The binder in this study covers a mixed surface on a ParB/Sulfiredoxin domain-containing protein from Planctomycetota. The site takes in parts of two helices, several strands and the loops around them, with charged and polar side chains scattered among hydrophobic ones.

Target sequence: MAGPIVVRVDPRALHLPTTRPEGADPAKLQRQIARFGRSSDGMPEIQETRGSDGHFMINDGVTRATRIAKLAPGDDVPAIIIAQSRHPVGMLRTIQEKLP

Starting binder, an 88-residue miniprotein: SKLRKERRDFKMKISKMTLEEFKENLGDIIKTFKKLSKLSKKENKKSIKKIKELEAELYKKYYDDSDAIEYFIEQINDIFSDLDDDYN

The two are predicted to dock like this:
């Protein structure tokens, strides 16, 4: 199978990684808001792990996912699955639950 | 950016390995990870310490653990995020 498939996803429903349980770093988020506002133009795809439960955990992109979830709720973002887990991820908090 | 794509491709390659392949190539995997971490001008003492701690932990604690690869990917995502350029 050729290169990775990019899909559109609602960032609010994505689960936070175990290394970022409190969500986006506030200073980084404010810098991204200042530079990009609510725009997803040219946004690098969110990188995800698919859990065994069919839910998705963010590997890369917590800040940009949070920015869109906060400033443009209802907009989707580009995403790509980079890994599979044999464990569920649905017990992790979502971007929505940890919106600042 | 080219570095963000290289880091993504590295993670995808690692995620597809069996534990046996990961263990057999761990030295080269760590070398590549260090290379990808040193291309950023934001490299700092905190990130270097995290990289050294991850290397030690993989050899000591996770070497034979079936979750070693997932642990590695989660930890390097954290480190790469600390090194990330704010331009995206």
């Amino acid at each position: 199978m050729a290169g990775p498939i990019v899909v559109r996803v609602d960032p609010r429903a994505l689960h936070l990684p175990t290394t970022r349980p409190e969500g986006a770093d506030p200073a980084k988020l404010q810098r991204q808001i200042a530079r990009f506002g609510r725009s997803s133009d040219g946004m690098p795809e969110i990188q995800e792990t698919r859990g065994s439960d069919g839910h998705f955990m963010i590997n890369d992109g917590v800040t940009r996912a949070t920015r869109i979830a906060k400033l443009a709720p209802g907009d989707d973002v580009p995403a790509i699955i980079i890994a599979q887990s044999r464990h569920p991820v649905g017990m992790l908090r979502t971007i929505q639950e940890k919106l600042p | 950016s080219k570095l963000r794509k290289e880091r993504r491709d590295f993670k995808m390659k690692i995620s597809k390995m069996t534990l046996e392949e990961f263990k057999e190539n761990l030295g080269d995997i760590i070398k590549t990870f260090k290379k990808l971490s040193k291309l950023s001008k934001k490299e700092n003492k905190k990130s270097i310490k995290k990289i050294k701690e991850l290397e030690a932990e993989l050899y000591k604690k996770y070497y034979d653990d079936s979750d070693a690869i997932e642990y590695f990917i989660e930890q390097i995502n954290d480190i790469f995020s600390d090194l990330d350029d704010d331009y995206n």

Every structure and binding effect described here is computed, so however believable, none has been measured. Each mutant edits the binder and is compared with the parent, the best design up to that point.

## Mutant 1: S81I

Ser81, in the binder's fourth helix, hydrogen-bonds to the target's Arg20. With isoleucine there, predicted binding is weaker, and the edit is dropped. Ile81 only grazes the target's Arg20, Lys28 and Asp60, and the binder's Asp82 loses its salt bridge to Arg20. A hydrophobic side chain probably has little to offer among these charges.

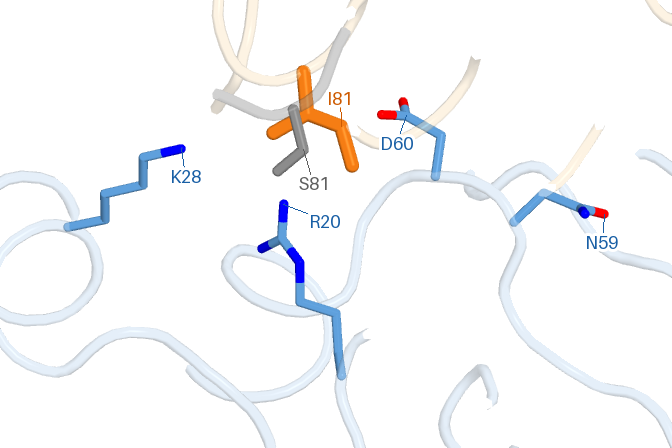
S81I near the target's Arg20, Lys28 and Asp60, with the old side chain in gray, the new one in orange and target residues in blue. Only one of the repeated predictions is pictured each time, with dashes for its possible hydrogen bonds; the discussion ignores those that don't recur across predictions.

## Mutant 2: K11A and Y87W

In the binder's first helix, Lys11 hydrogen-bonds to the target's Gln47 and rests on Ile82. Tyr87, in the binder's tail, skims the target's Arg35 and Phe36. The double mutant outperforms the parent in silico and replaces it.

Ala11 makes little contact, while Trp87 settles against the target's Phe36, Met43, Pro44 and Arg64 and hydrogen-bonds to Gln32 through its backbone. A broad indole ring plausibly suits this largely hydrophobic patch, though this mutant cannot separate the edits.

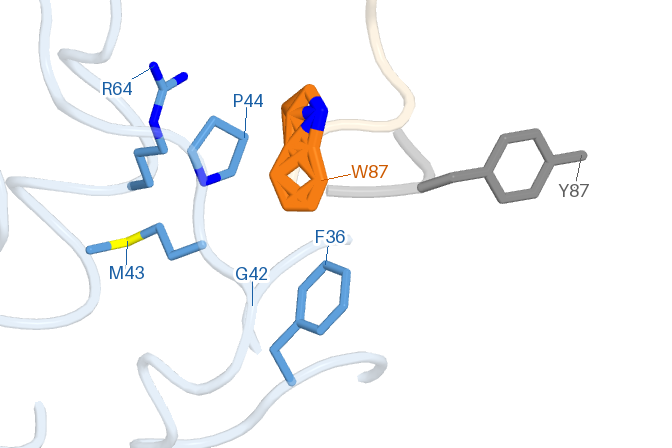
Y87W with the target's Phe36, Met43, Pro44 and Arg64, the old binder overlaid on the new pose.

## Mutant 3: R8S, K13F and D78L

The binder's Arg8 lies against the target's Gln47 and Ile80, Lys13 has no lasting partner, and Asp78 touches the target's Thr19. Predicted binding is much weaker, so all three edits are discarded. The binder has no reliable modelled placement, leaving no new contacts to interpret and no way to assign blame.

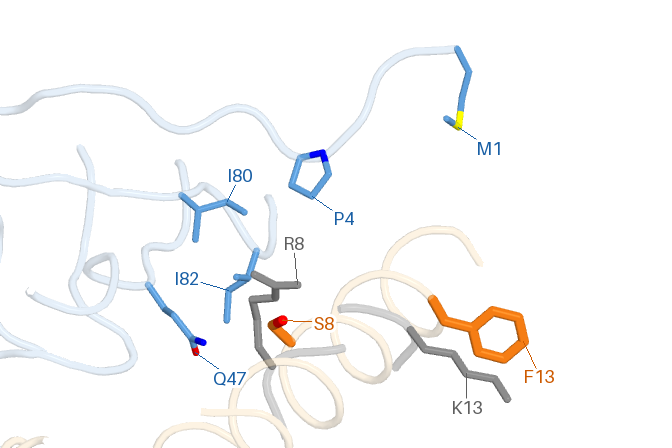
R8S and K13F, shown with the target's Pro4, Gln47, Ile80 and Ile82.

## Mutant 4: S66P

Ser66, in the loop before the binder's fourth helix, just brushes the target's Arg86. The modelled interface improves with proline, and this mutant becomes the parent. Pro66 packs against Arg86, and its ring may also stiffen the loop in a useful shape.

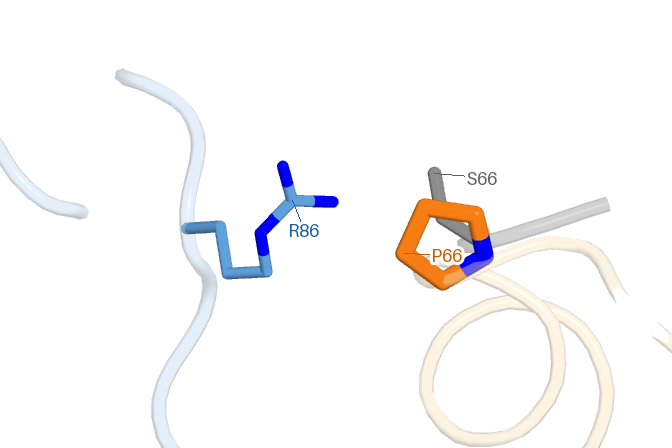
S66P beside the target's Arg86.

## Mutant 5: R4N

Arg4, early in the binder's first helix, leans on the target's Pro44 and forms a salt bridge with Asp60, though it also sits near the like-charged Arg64. The edit is predicted to be deleterious and is left behind. Asn4 holds no steady contact, suggesting that arginine's reach and charge are worth more than any repulsion costs.

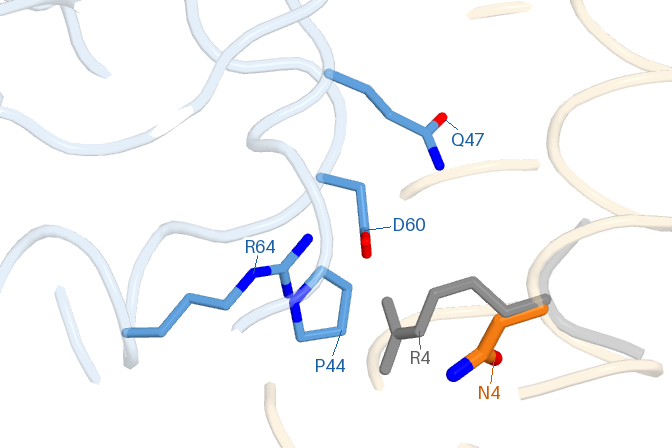
R4N with the target's Pro44, Asp60 and Arg64.

## Mutant 6: S15I and P66Q

The binder's Ser15 hydrogen-bonds to the backbone of the target's Ile82 and touches Ala83, while Pro66 rests on the target's Arg86. This pair underperforms badly in silico, and the parent stays.

Ile15 still touches Ala83 but cannot make the hydrogen bond, and Gln66 still meets Arg86. Crowding by the branched isoleucine or a looser loop could each contribute.

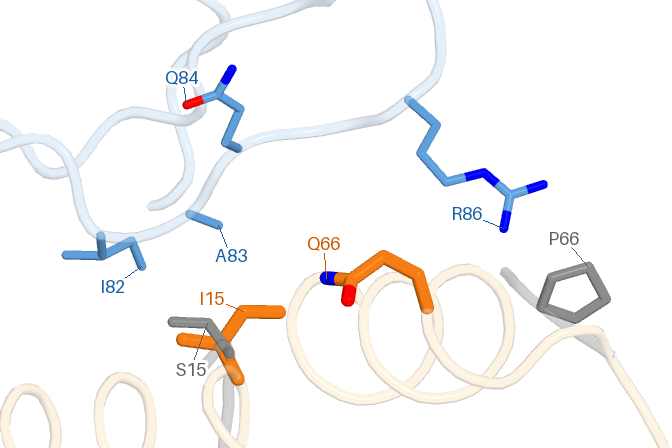
S15I and P66Q with the target's Ile82, Ala83 and Arg86.

## Mutant 7: E74K, D78G and D82N

These edits remove three acids from the binder's fourth helix. Glu74 hydrogen-bonds to the target's Thr18 and lies on Met57, Asp78 touches the target's Thr19, and both aspartates form salt bridges with its Arg20. The modelled interface deteriorates, and none of the edits is kept.

Lys74 retains the Thr18 bond but trades Met57 for Thr19, while Gly78 and Asn82 scarcely reach the target. Losing both Arg20 bridges is a plausible cause, despite a new one between the binder's Asp85 and the target's Arg31.

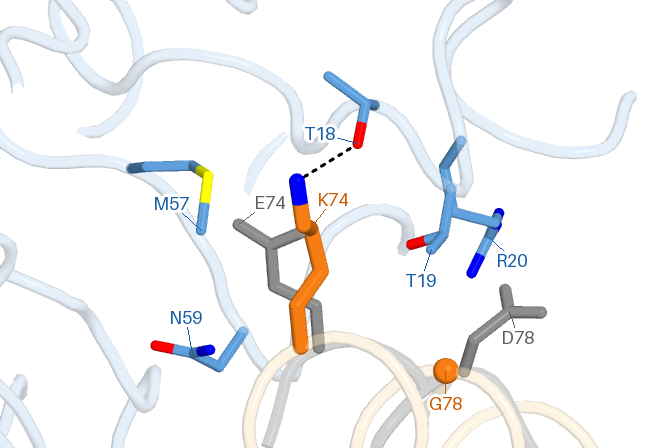
E74K and D78G with the target's Thr18, Thr19, Arg20 and Met57.

## Mutant 8: E74I

Here the binder's Glu74 changes alone, from the same position against the target's Thr18 and Met57. Predicted binding is stronger, making this the new parent. Ile74 gives up the hydrogen bond and keeps the Met57 contact, and the binder's Asp86 now meets the target's Phe36. Methionine is probably better matched by a nonpolar neighbor than by a carboxylate, enough to offset a few contacts lost elsewhere.

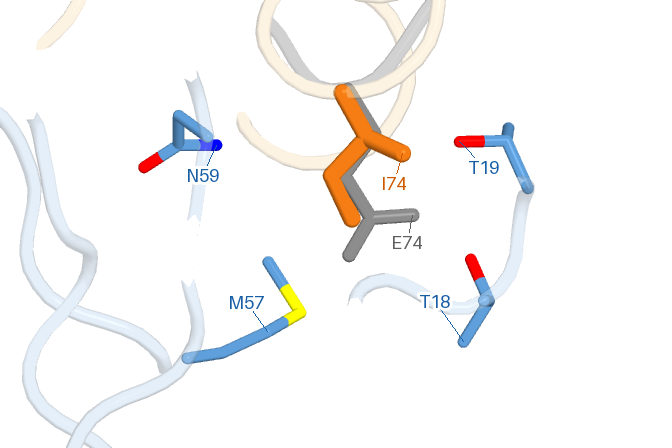
E74I with the target's Thr18, Thr19 and Met57.

## Mutant 9: A11K

The binder's Ala11 has no consistent contact with the target, and this edit restores the original lysine. It is predicted to be neutral, so alanine stays. Lys11 hydrogen-bonds to the target's Gln47 and Asn59, but other contacts come and go, apparently cancelling out. This hints that Trp87 supplied the gain in mutant 2.

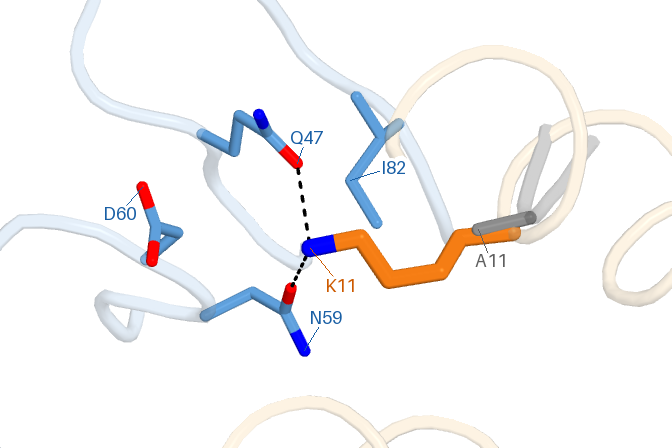
A11K with the target's Gln47, Asn59 and Ile82.

## Mutant 10: N77V, D78E and W87L

The binder's Asn77 sits on the target's Asn59, Asp78 engages the target's Thr19 and Arg20, and Trp87 covers the patch around its Phe36 and Met43. The modelled interface deteriorates sharply, and the parent is retained.

The whole binder shifts. Val77 makes only glancing contacts, Glu78 bonds to the target's Thr18 and Thr19 but lacks the Arg20 bridge, and Leu87 leaves the patch. Losing the tryptophan anchor is a likely contributor, although it is one of three changes.

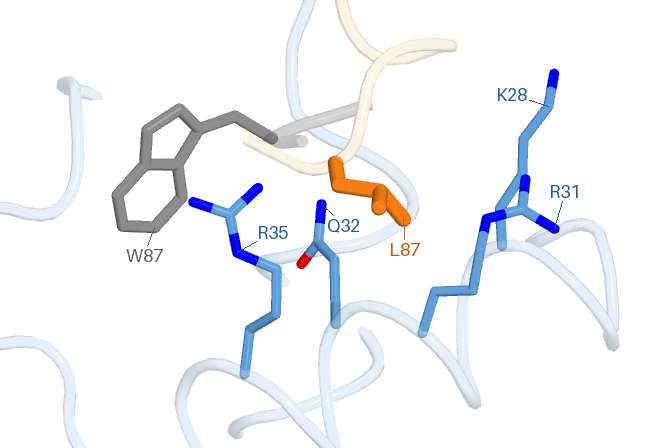
W87L with the target's Lys28, Arg31, Gln32 and Arg35, the old binder overlaid on the new pose.

## Mutant 11: E70R

Glu70, in the binder's fourth helix, touches and hydrogen-bonds to the target's Ser85. Arginine is predicted to be strongly deleterious and is not adopted. Arg70 keeps the contact without the bond, and the binder's distant Asp86 lets go of the target's Arg35 and Phe36. A positive charge near the target's Arg86 may be unwelcome too.

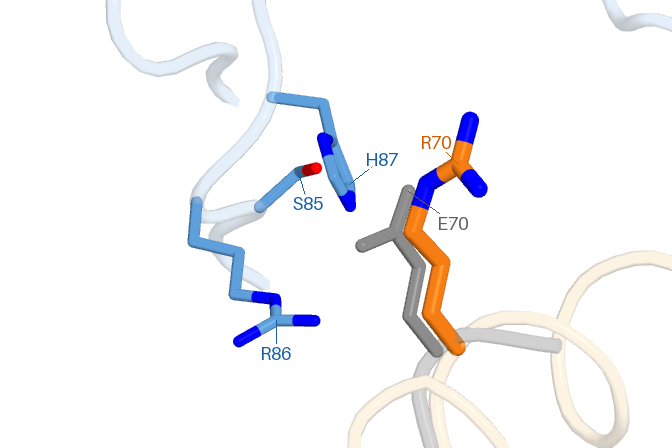
E70R with the target's Ser85, Arg86 and His87.

## Mutant 12: A11K, S15A and N77S

In the parent, Ala11 has no steady partner, Ser15 meets the target's Ala83 and the backbone of Ile82, and Asn77 lies against the target's Asn59. The triple mutant outperforms the parent in silico, and all three edits carry forward.

Lys11 regains the target's Gln47 and Ile82, Ala15 stays on Ala83, and Ser77 stays on Asn59. The binder's Ser81 also gains a hydrogen bond to the target's Asp60. Since A11K alone was predicted to be neutral, the smaller side chains may help the helices sit closer, though neither is tested alone.

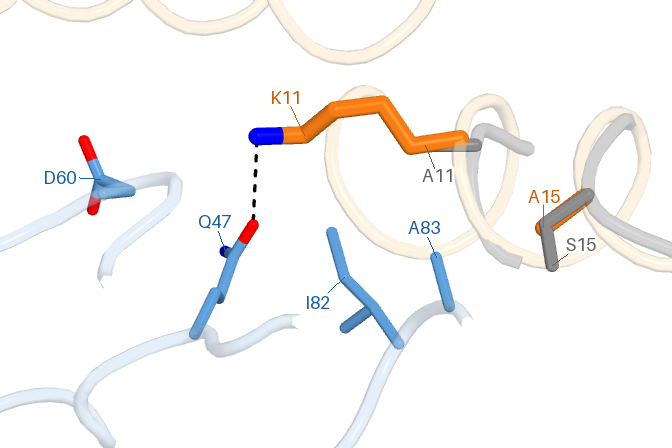
S15A and A11K with the target's Gln47, Ile82 and Ala83.

## Mutant 13: D86E

Asp86, in the binder's tail, forms a salt bridge with the target's Arg35. Predicted binding is essentially unchanged with glutamate, and the parent stands. Glu86 keeps the bridge and adds some packing, so either acid seems to serve.

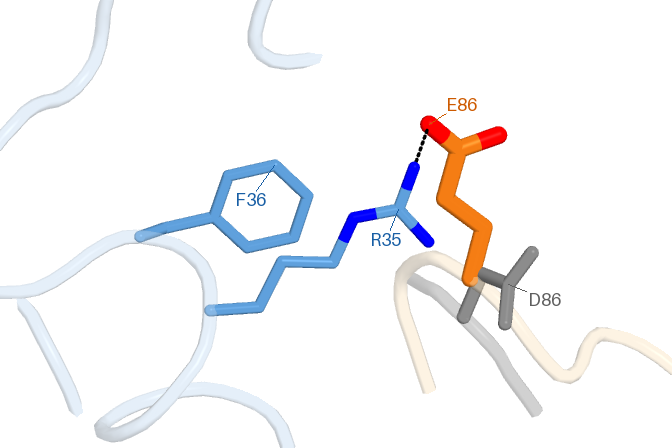
D86E with the target's Arg35 and Phe36.

## Mutant 14: D82Q

At the end of the binder's fourth helix, Asp82 pairs with both Arg20 and Lys28 of the target. The glutamine mutant underperforms by a wide margin in silico and is rejected. Gln82 finds no stable partner, and the binder's Pro66, Asp67 and Ser77 each lose a contact. A neutral amide presumably cannot replace a carboxylate between two positive charges.

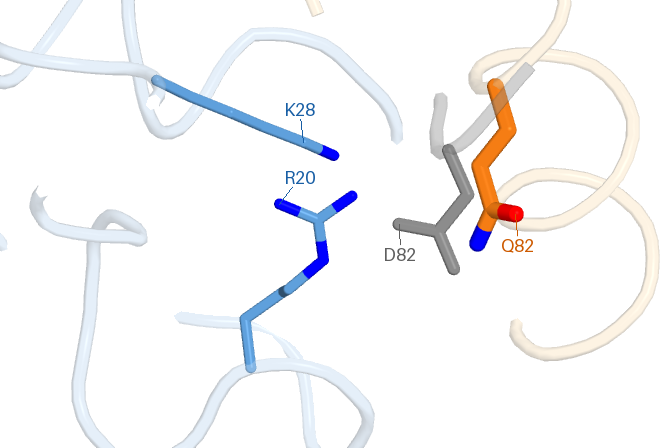
D82Q with the target's Arg20 and Lys28.

## Mutant 15: S77Y

The binder's Ser77 rests on the target's Asn59. With tyrosine in its place, predicted binding is far weaker, so serine remains. Tyr77 reaches the target's Pro17 as well as Asn59, but the binder's Ser81 loses its bond to Asp60 and Pro66 comes off Arg86. The large ring may wedge the helix away from the target.

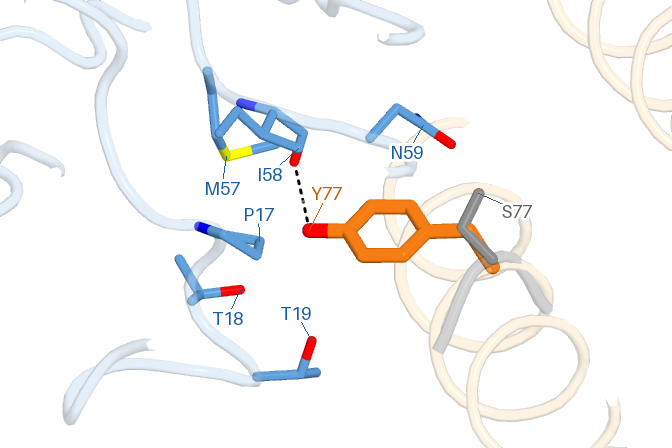
S77Y with the target's Pro17, Met57 and Asn59.

## Mutant 16: R8W

Arg8, in the binder's first helix, stretches across the target's Gln47 and Ile80. The modelled interface deteriorates with tryptophan, and the edit is set aside. Trp8 touches the same two residues, but the binder's Lys11 and Ala15 lose their packing on the target's Ile82 and Ala83. Perhaps the rigid ring displaces the helix where flexible arginine can adapt.

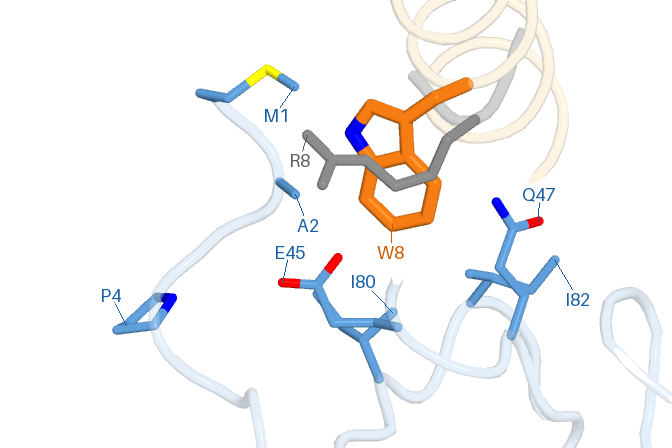
R8W with the target's Gln47, Ile80 and Ile82.

## Mutant 17: N88Q

The binder's last residue, Asn88, touches the target's Lys28 and hydrogen-bonds through its backbone to Gln32 and Thr63. The edit is predicted to be neutral and is not carried forward. Gln88 only skims the target's Gln32, Gly42 and Arg64, so the terminal contacts probably matter little.

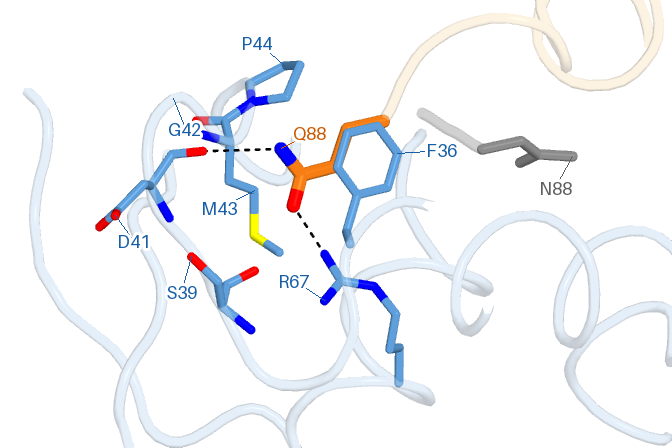
N88Q with the target's Phe36, Gly42, Met43 and Pro44, the old binder overlaid on the new pose.

## Mutant 18: S77K, S81R and D82E

Along the binder's fourth helix, Ser77 touches the target's Asn59, Ser81 bonds to its Asp60, and Asp82 bridges its Arg20 and Lys28. Together the edits are predicted to be severely deleterious, and the parent is unchanged. No trustworthy pose emerges. All three side chains grow and two become positive near a basic patch, so crowding and repulsion are both possible.

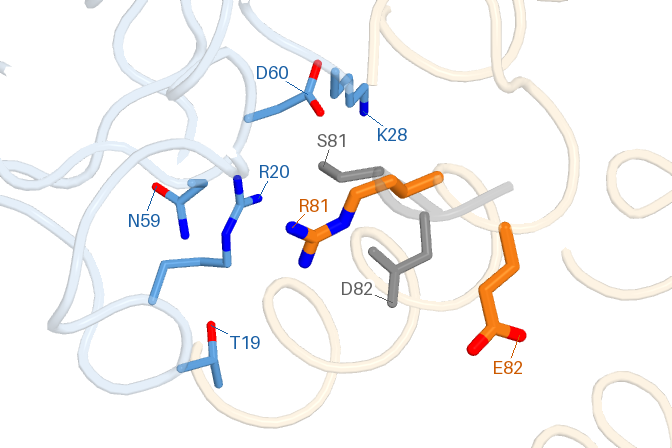
S81R and D82E with the target's Arg20, Lys28, Asn59 and Asp60.

## Mutant 19: D67Y

Asp67, in a binder loop, forms a salt bridge with the target's Arg86 and both touches and hydrogen-bonds to His87. The mutant underperforms in silico and is not kept. Tyr67 retains only the packing on His87, and the binder's Pro66 slips off Arg86. The carboxylate likely helps hold this loop against the target.

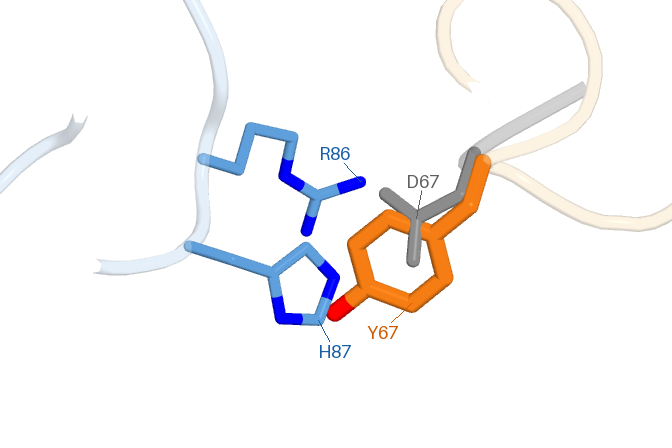
D67Y with the target's Arg86 and His87.

## What this target wants

The best design is mutant 12, which carries S15A, S66P, E74I, N77S and Y87W, with Lys11 restored. Its predicted binding is much stronger than that of the starting design, and its interface is modelled with confidence.

Final sequence: SKLRKERRDFKMKIAKMTLEEFKENLGDIIKTFKKLSKLSKKENKKSIKKIKELEAELYKKYYDDPDAIEYFIIQISDIFSDLDDDWN

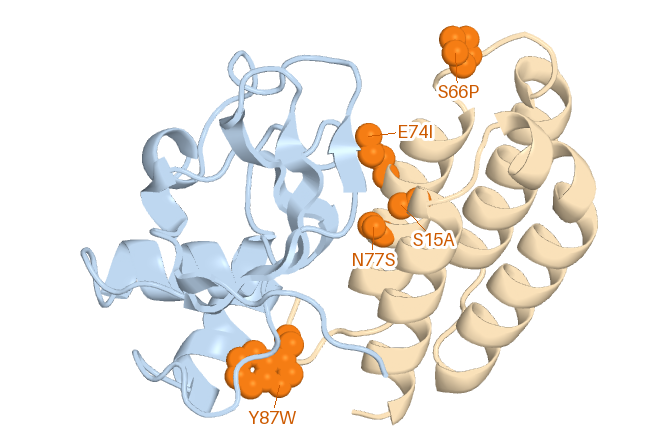
The final complex, with the target in pale blue, the binder in pale orange and side chains that differ from the start as orange spheres.

The predictions favor acids facing the target's basic residues. Binder Asp82 pairs with Arg20 and Lys28, Asp78 with Arg20, Asp67 with Arg86, and either acid at 86 with Arg35. Glu70 is preferred beside the target's Ser85, and Arg4 opposite its Asp60.

They favor nonpolar side chains at particular spots: tryptophan at 87 on the target's Phe36, Met43 and Pro44, isoleucine at 74 on its Met57, and proline at 66 against its Arg86. Small residues appear to suit binder positions 15, 77 and 81, although the evidence at 15 comes only from combined edits. Positions 11 and 88 look more forgiving.

The changes to avoid, by these predictions, are removing the charge at binder positions 4, 67 or 82, reversing it at 70, placing isoleucine at 81, and putting large rings at 8 or 77, where extra bulk seems to cost contacts elsewhere.